Designing a minibinder for an Acinetobacter tetratricopeptide repeat protein

The target is a tetratricopeptide repeat protein from Acinetobacter, possibly a single domain of it. The binding site is mostly helical, with aromatic and aliphatic side chains among charged ones, and takes in some loop residues. The binder has 64 residues and three helices.

Target sequence: MFKIHNLFDKFHLLVSDDQLPIQSTEAMDEFLEAQHYQDLLQQHPEQTLEYNYQRNALWNYLSAASRGYPEAQYQLALCYLHGQLGLKQDITQAKKWLELAASHGHLSAQQVLDHQFQQSYFS

Starting binder: SEALREYLSFLRLLVRVAVEVVDNSPDKPEGLTPEEREARVLEYLENPPPEIRRRLERRARAAA

All structures and binding outcomes here are computer predictions, not measurements. Each mutant is made from the running best and compared with it, and every edit is in the binder.

In which direction does p.Val19Leu push predicted binding? Upward, and this mutant becomes the running best. Neither valine nor leucine at this first-helix position holds a steady contact with the target, and binder Leu42 loses its contact with target His5. The contacts do not explain the gain.

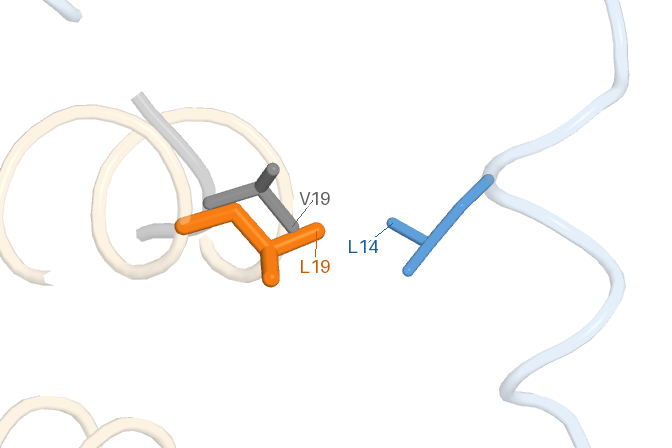
The p.Val19Leu edit near target Leu14, with the old side chain in gray, the new one in orange and target residues in blue. Dashes in these pictures mark polar contacts in a single prediction; the text follows the consensus of the predictions, so the two can differ.

Does the p.Arg53Leu mutant show enhanced predicted affinity over the running best? No, diminished. This third-helix position makes no lasting target contact either way. Nearby, binder Arg55 loses a salt bridge to target Glu33, so the cost may be indirect.

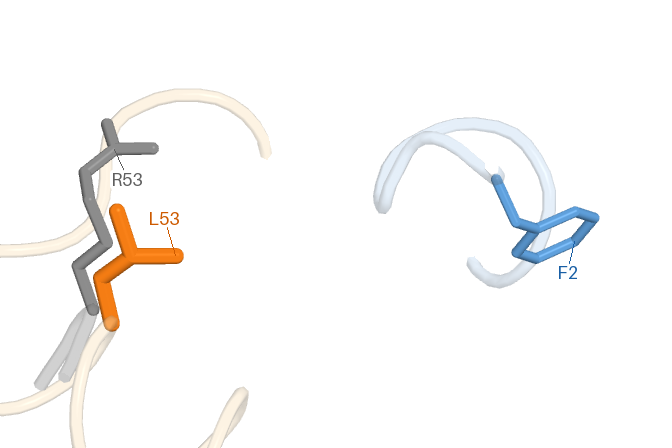
The p.Arg53Leu edit, with target Phe2.

Quick check on p.Ser9Phe/p.Leu42Tyr: predicted gain, loss, or wash? A large loss. Before, Ser9 in the binder's first helix grazes target Leu20, and Leu42 in the second rests against target Phe8. Afterward, the binder cannot be placed with confidence. Two aromatic rings may be too bulky here, but neither edit can be blamed individually.

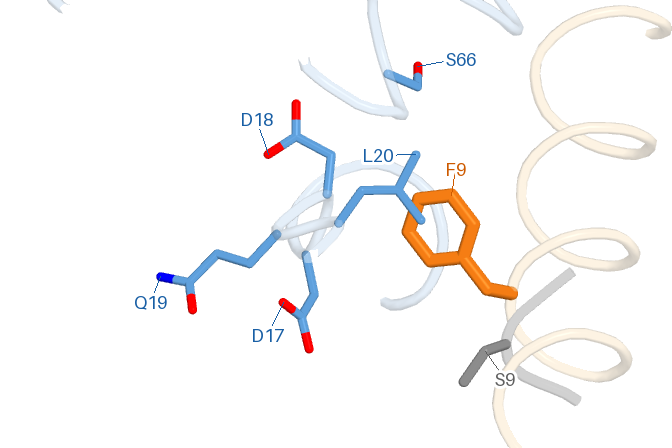
The p.Ser9Phe edit, with target Asp17, Asp18, Gln19, Leu20 and Ser66.

What change in predicted affinity results from p.Glu46Arg? It falls. The binder's glutamate, in the second helix, has no steady partner on the target. With the charge reversed, the modelled binding position is uncertain, so no particular contact can account for the drop.

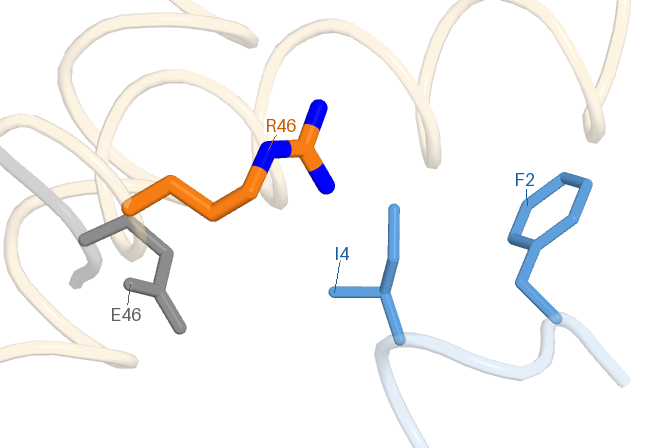
The p.Glu46Arg edit, with target Phe2 and Ile4.

With p.Glu51Arg, is the predicted binder stronger or weaker? Weaker. Glu51, in the binder's third helix, sits close to the like charge of target Glu33 but hydrogen-bonds to target Tyr37 and Asn60. Arginine forms a salt bridge with Glu33 and gives up both hydrogen bonds, while binder Arg55 loses its own bridge to Glu33. The hydrogen bonds appear to be worth more than the charge match.

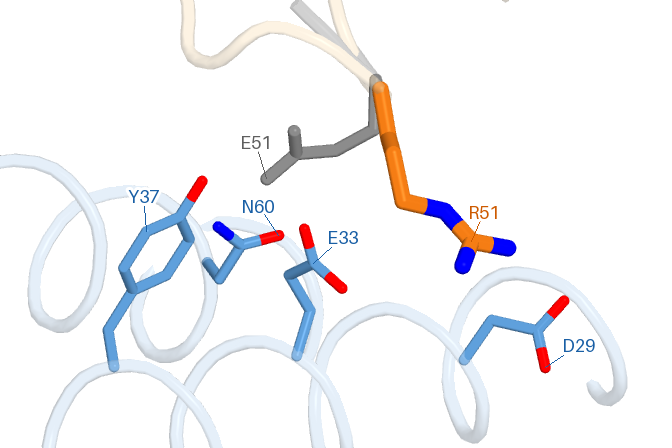
The p.Glu51Arg edit, with target Asp29, Glu33, Tyr37 and Asn60.

Which way does p.Leu45Trp move predicted binding? Downward. The binder's second-helix leucine brushes target Ile4 and Trp59, whereas tryptophan finds no stable contact despite its size. Binder Leu13 and Ile52 also lose contact with target Arg67 and Glu30, respectively, suggesting that the ring shifts the fit.

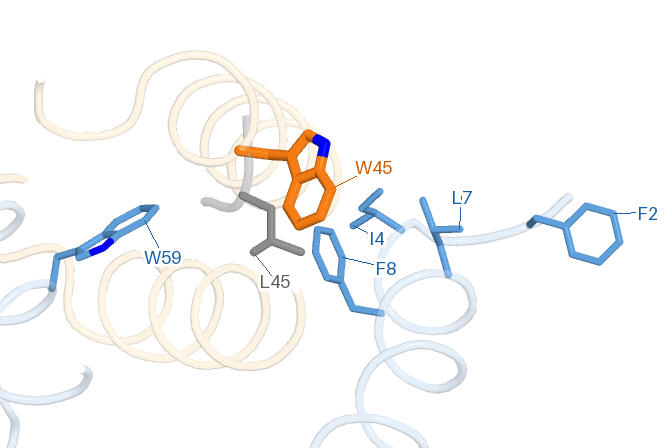
The p.Leu45Trp edit, with target Phe2, Ile4, Leu7, Phe8 and Trp59.

Is predicted affinity enhanced in the p.Ser9Gly mutant? No, diminished. Serine and glycine both just graze target Leu20, and binder Leu19 even gains a contact with target Phe11. The contacts leave the loss unexplained, though glycine's flexibility may destabilize the first helix.

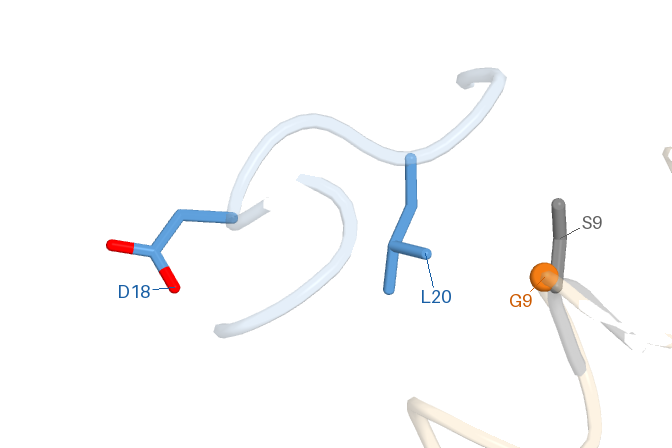
The p.Ser9Gly edit, with target Asp18 and Leu20.

Is p.Phe10Glu/p.Val21Gln a predicted gain, a loss, or a wash? A gain, and both first-helix edits are carried forward. Binder Phe10 only skims target Arg67, whereas glutamate forms a salt bridge with it, despite lying near target Glu30. At position 21, valine touches target Leu58, and the longer glutamine reaches target Leu62 as well. Either change could help, and their shares cannot be separated.

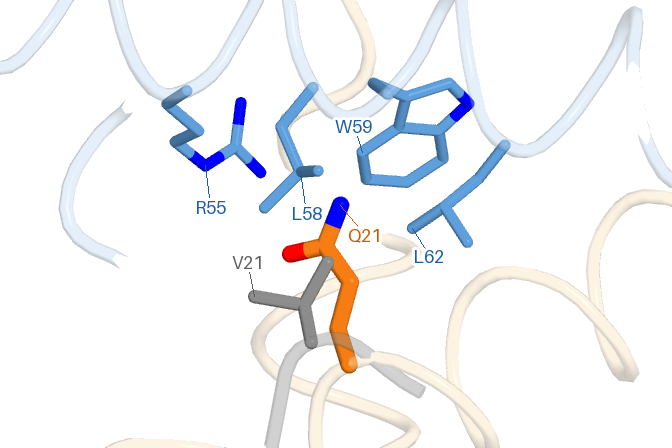
The p.Val21Gln edit, with target Arg55, Leu58, Trp59 and Leu62.

What happens to predicted affinity when p.Glu46Arg is made in this new background? It rises, and the edit is kept. Here the binder's glutamate lies against target Ile4, while arginine has no steady contact. Elsewhere, binder Leu11 gains target Phe11, and binder Val15 and Leu19 gain target Phe8, although Leu19 leaves target Phe11 and Val15. That rearrangement may help. Since the same edit loses earlier, its effect seems to depend on the rest of the binder.

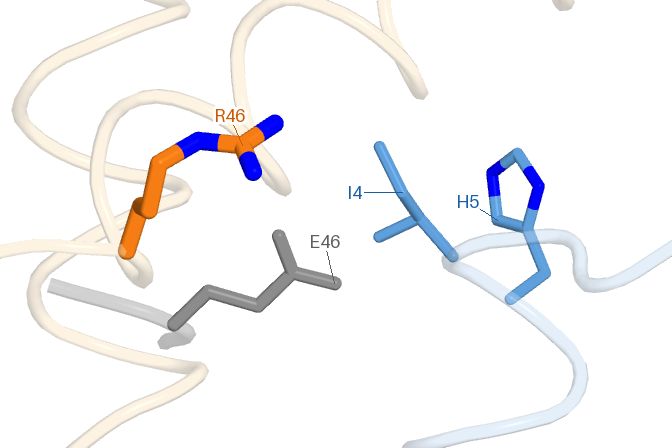
The p.Glu46Arg edit, with target Ile4 and His5.

Does p.Val15Trp/p.Arg37Trp give a stronger or a weaker predicted binder? Weaker. Val15, in the binder's first helix, nestles against target Phe8 and Phe11. Tryptophan keeps Phe8 and reaches target Ile4 and Leu7, but loses Phe11. Position 37, in the second helix, has no steady target contact before or after. The wider reach brings no net benefit, though either edit could be responsible.

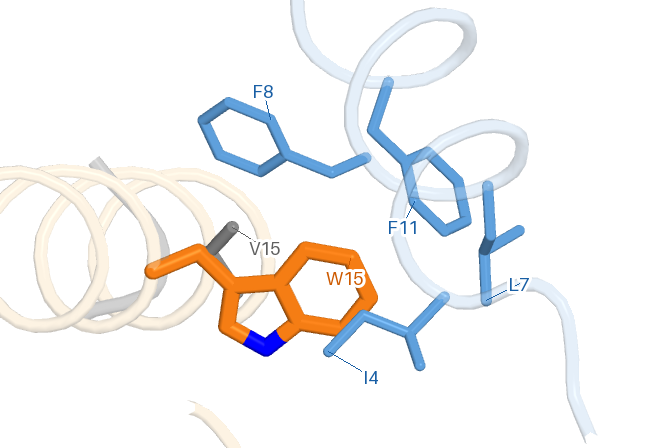
The p.Val15Trp edit, with target Ile4, Leu7, Phe8 and Phe11.

In which direction does p.Glu51Val push predicted binding? Sharply downward. Valine still touches target Glu33 and removes the like-charge pairing, but it cannot hydrogen-bond to target Tyr37 or Asn60. Both replacements for binder Glu51 lose these bonds and both fare worse, which points to the bonds as an anchor.

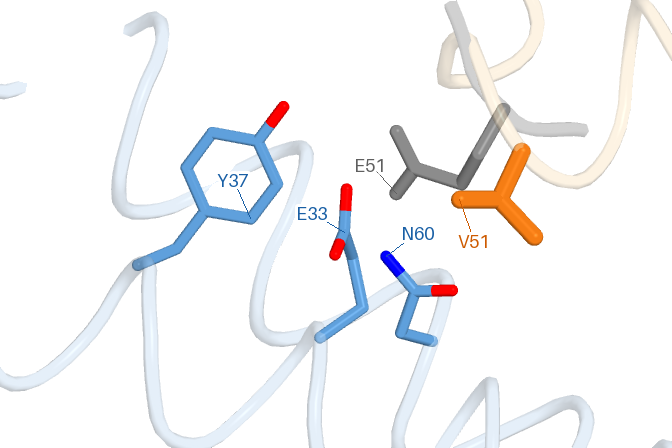
The p.Glu51Val edit, with target Glu33, Tyr37 and Asn60.

Does the p.Pro26Ala mutant improve on the running best in predicted affinity? Yes, and it takes over as the running best. In the loop after the binder's first helix, proline leans on target Gly86, Leu87 and Lys88. Alanine stays against Lys88 and makes a backbone-to-backbone hydrogen bond with Gly86, while binder Asn24 gains another with Lys88. Unlike proline, alanine has a backbone NH to donate, which probably helps the two loops pair.

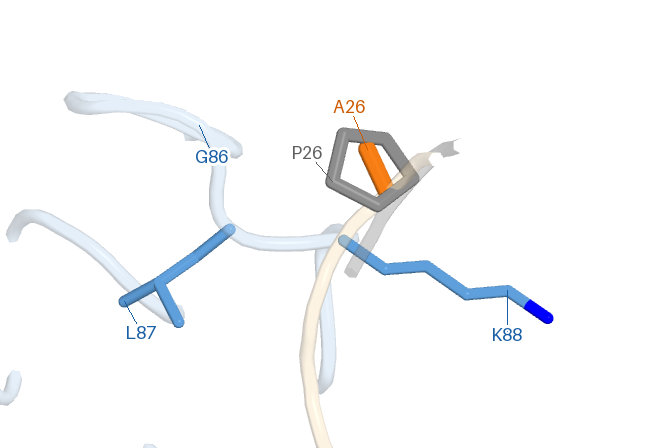
The p.Pro26Ala edit, with target Gly86, Leu87 and Lys88.

And p.Arg59Gly: predicted gain, loss, or wash? A wash, so the arginine stays. Near the end of the binder's third helix, it forms a salt bridge with target Glu26, and glycine makes no steady contact in its place. The bridge apparently adds little, as is common for exposed ion pairs.

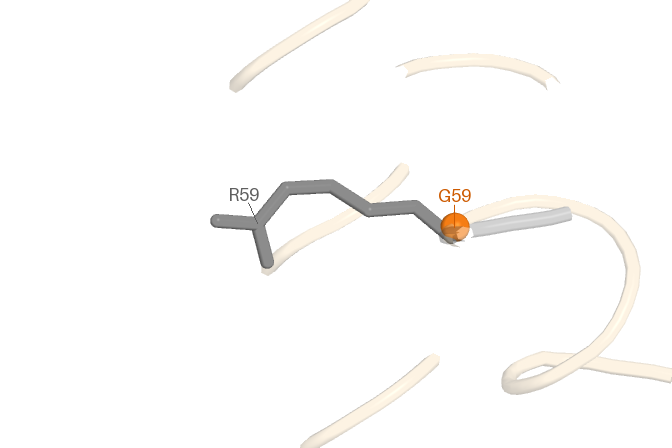
The p.Arg59Gly edit, with the old binder laid onto the new pose and no target residue near enough to draw.

How does predicted affinity respond to p.Asn47Ala? It holds steady, and the edit is not kept. This binder residue, in the loop after the second helix, makes a backbone hydrogen bond to target Arg55. Alanine preserves it, which probably explains why the side chain matters little.

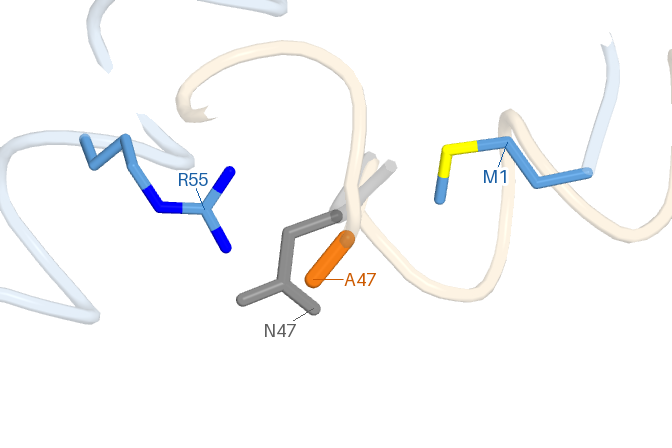
The p.Asn47Ala edit, with target Met1 and Arg55.

With p.Tyr44Phe, would the predicted binder be stronger or weaker? Neither, so tyrosine remains. Both rings lie against target Arg55 and Trp59 from the binder's second helix, although a backbone hydrogen bond to Arg55 disappears with phenylalanine. The ring seems to do the work, with the hydroxyl dispensable.

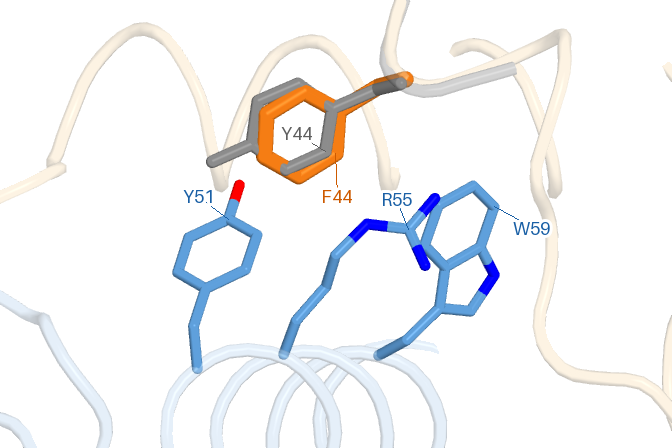
The p.Tyr44Phe edit, with target Tyr51, Arg55 and Trp59.

Where does p.Leu45Ser send predicted binding? Steeply downward. The binder's leucine only brushes target Trp59, and serine touches target Phe8 instead. Farther off, binder Arg12 gains a salt bridge with target Asp18, while binder Arg16 comes near the like charge of target Lys96. Since tryptophan also loses here, a medium-sized hydrophobic residue may be needed to support the binder's own fold or seating.

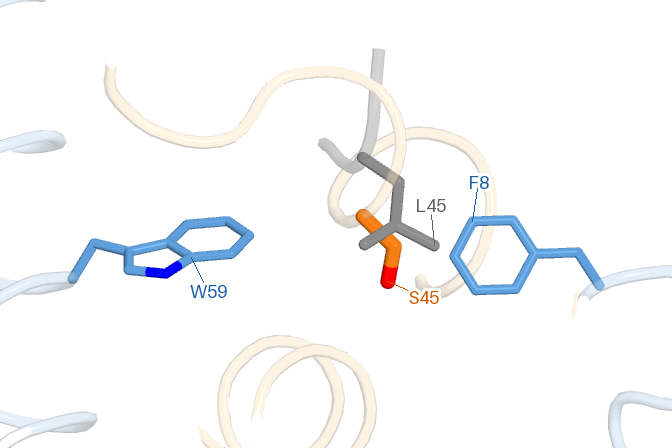
The p.Leu45Ser edit, with target Phe8 and Trp59.

Does the p.Leu14Ala mutant show enhanced predicted affinity? Yes, enhanced, and the edit is kept. Leucine in the binder's first helix presses against target Trp59, whereas alanine touches it only lightly, and binder Ile52 regains contact with target Glu30. The smaller side chain may let the neighboring helices settle better around the tryptophan.

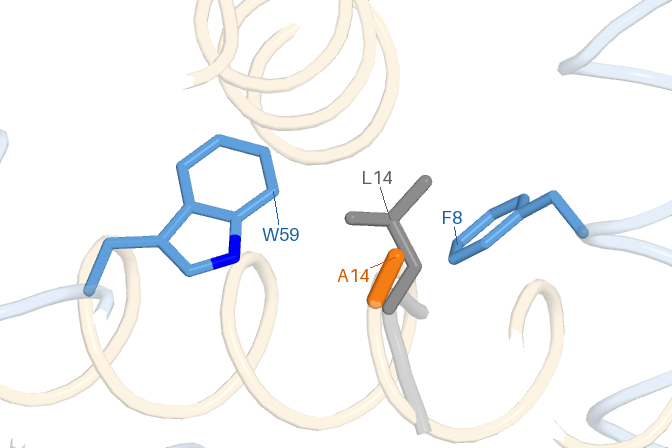
The p.Leu14Ala edit, with target Phe8 and Trp59.

That mutant is the best design overall, carrying p.Phe10Glu/p.Leu14Ala/p.Val19Leu/p.Val21Gln/p.Pro26Ala/p.Glu46Arg. It is predicted to bind far better than the start, with a confidently modelled interface.

Final binder: SEALREYLSELRLAVRVALEQVDNSADKPEGLTPEEREARVLEYLRNPPPEIRRRLERRARAAA

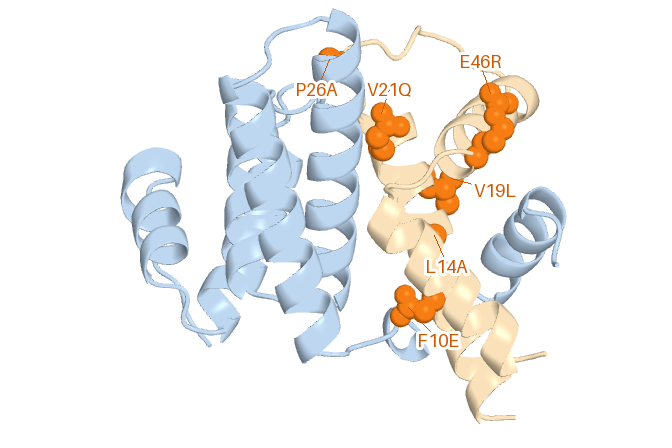
The final complex, with the target in pale blue, the binder in pale orange and side chains that differ from the start as orange spheres.

So what does this target want from a binder? The predictions favor a nonpolar surround for target Trp59, supplied by binder Val17, Pro48, Pro49, Ile52 and an aromatic ring at 44, with a small residue at 14. Binder Val15 and Leu19 cover target Phe11, and leucine is preferred at 45.

Among polar contacts, the predictions most clearly favor binder Glu51, hydrogen-bonded to target Tyr37 and Asn60, and a proline-free position 26 that lets the binder's backbone pair with target Gly86 and Lys88. Binder Glu10, facing target Arg67, and Gln21, against target Leu58, are favored as a pair. Binder Glu20 bonds to target Tyr80 and Trp97, and binder Arg55 to target Glu30, though neither is tested by an edit. The side chains at binder 47 and 59 appear to matter little.

The predictions argue against trading the hydrogen bonds at binder 51 for a better charge match, against tryptophan or serine at 45, and against glycine at 9 or leucine at 53. They also disfavor bulky aromatics added together at 9 and 42, or at 15 and 37.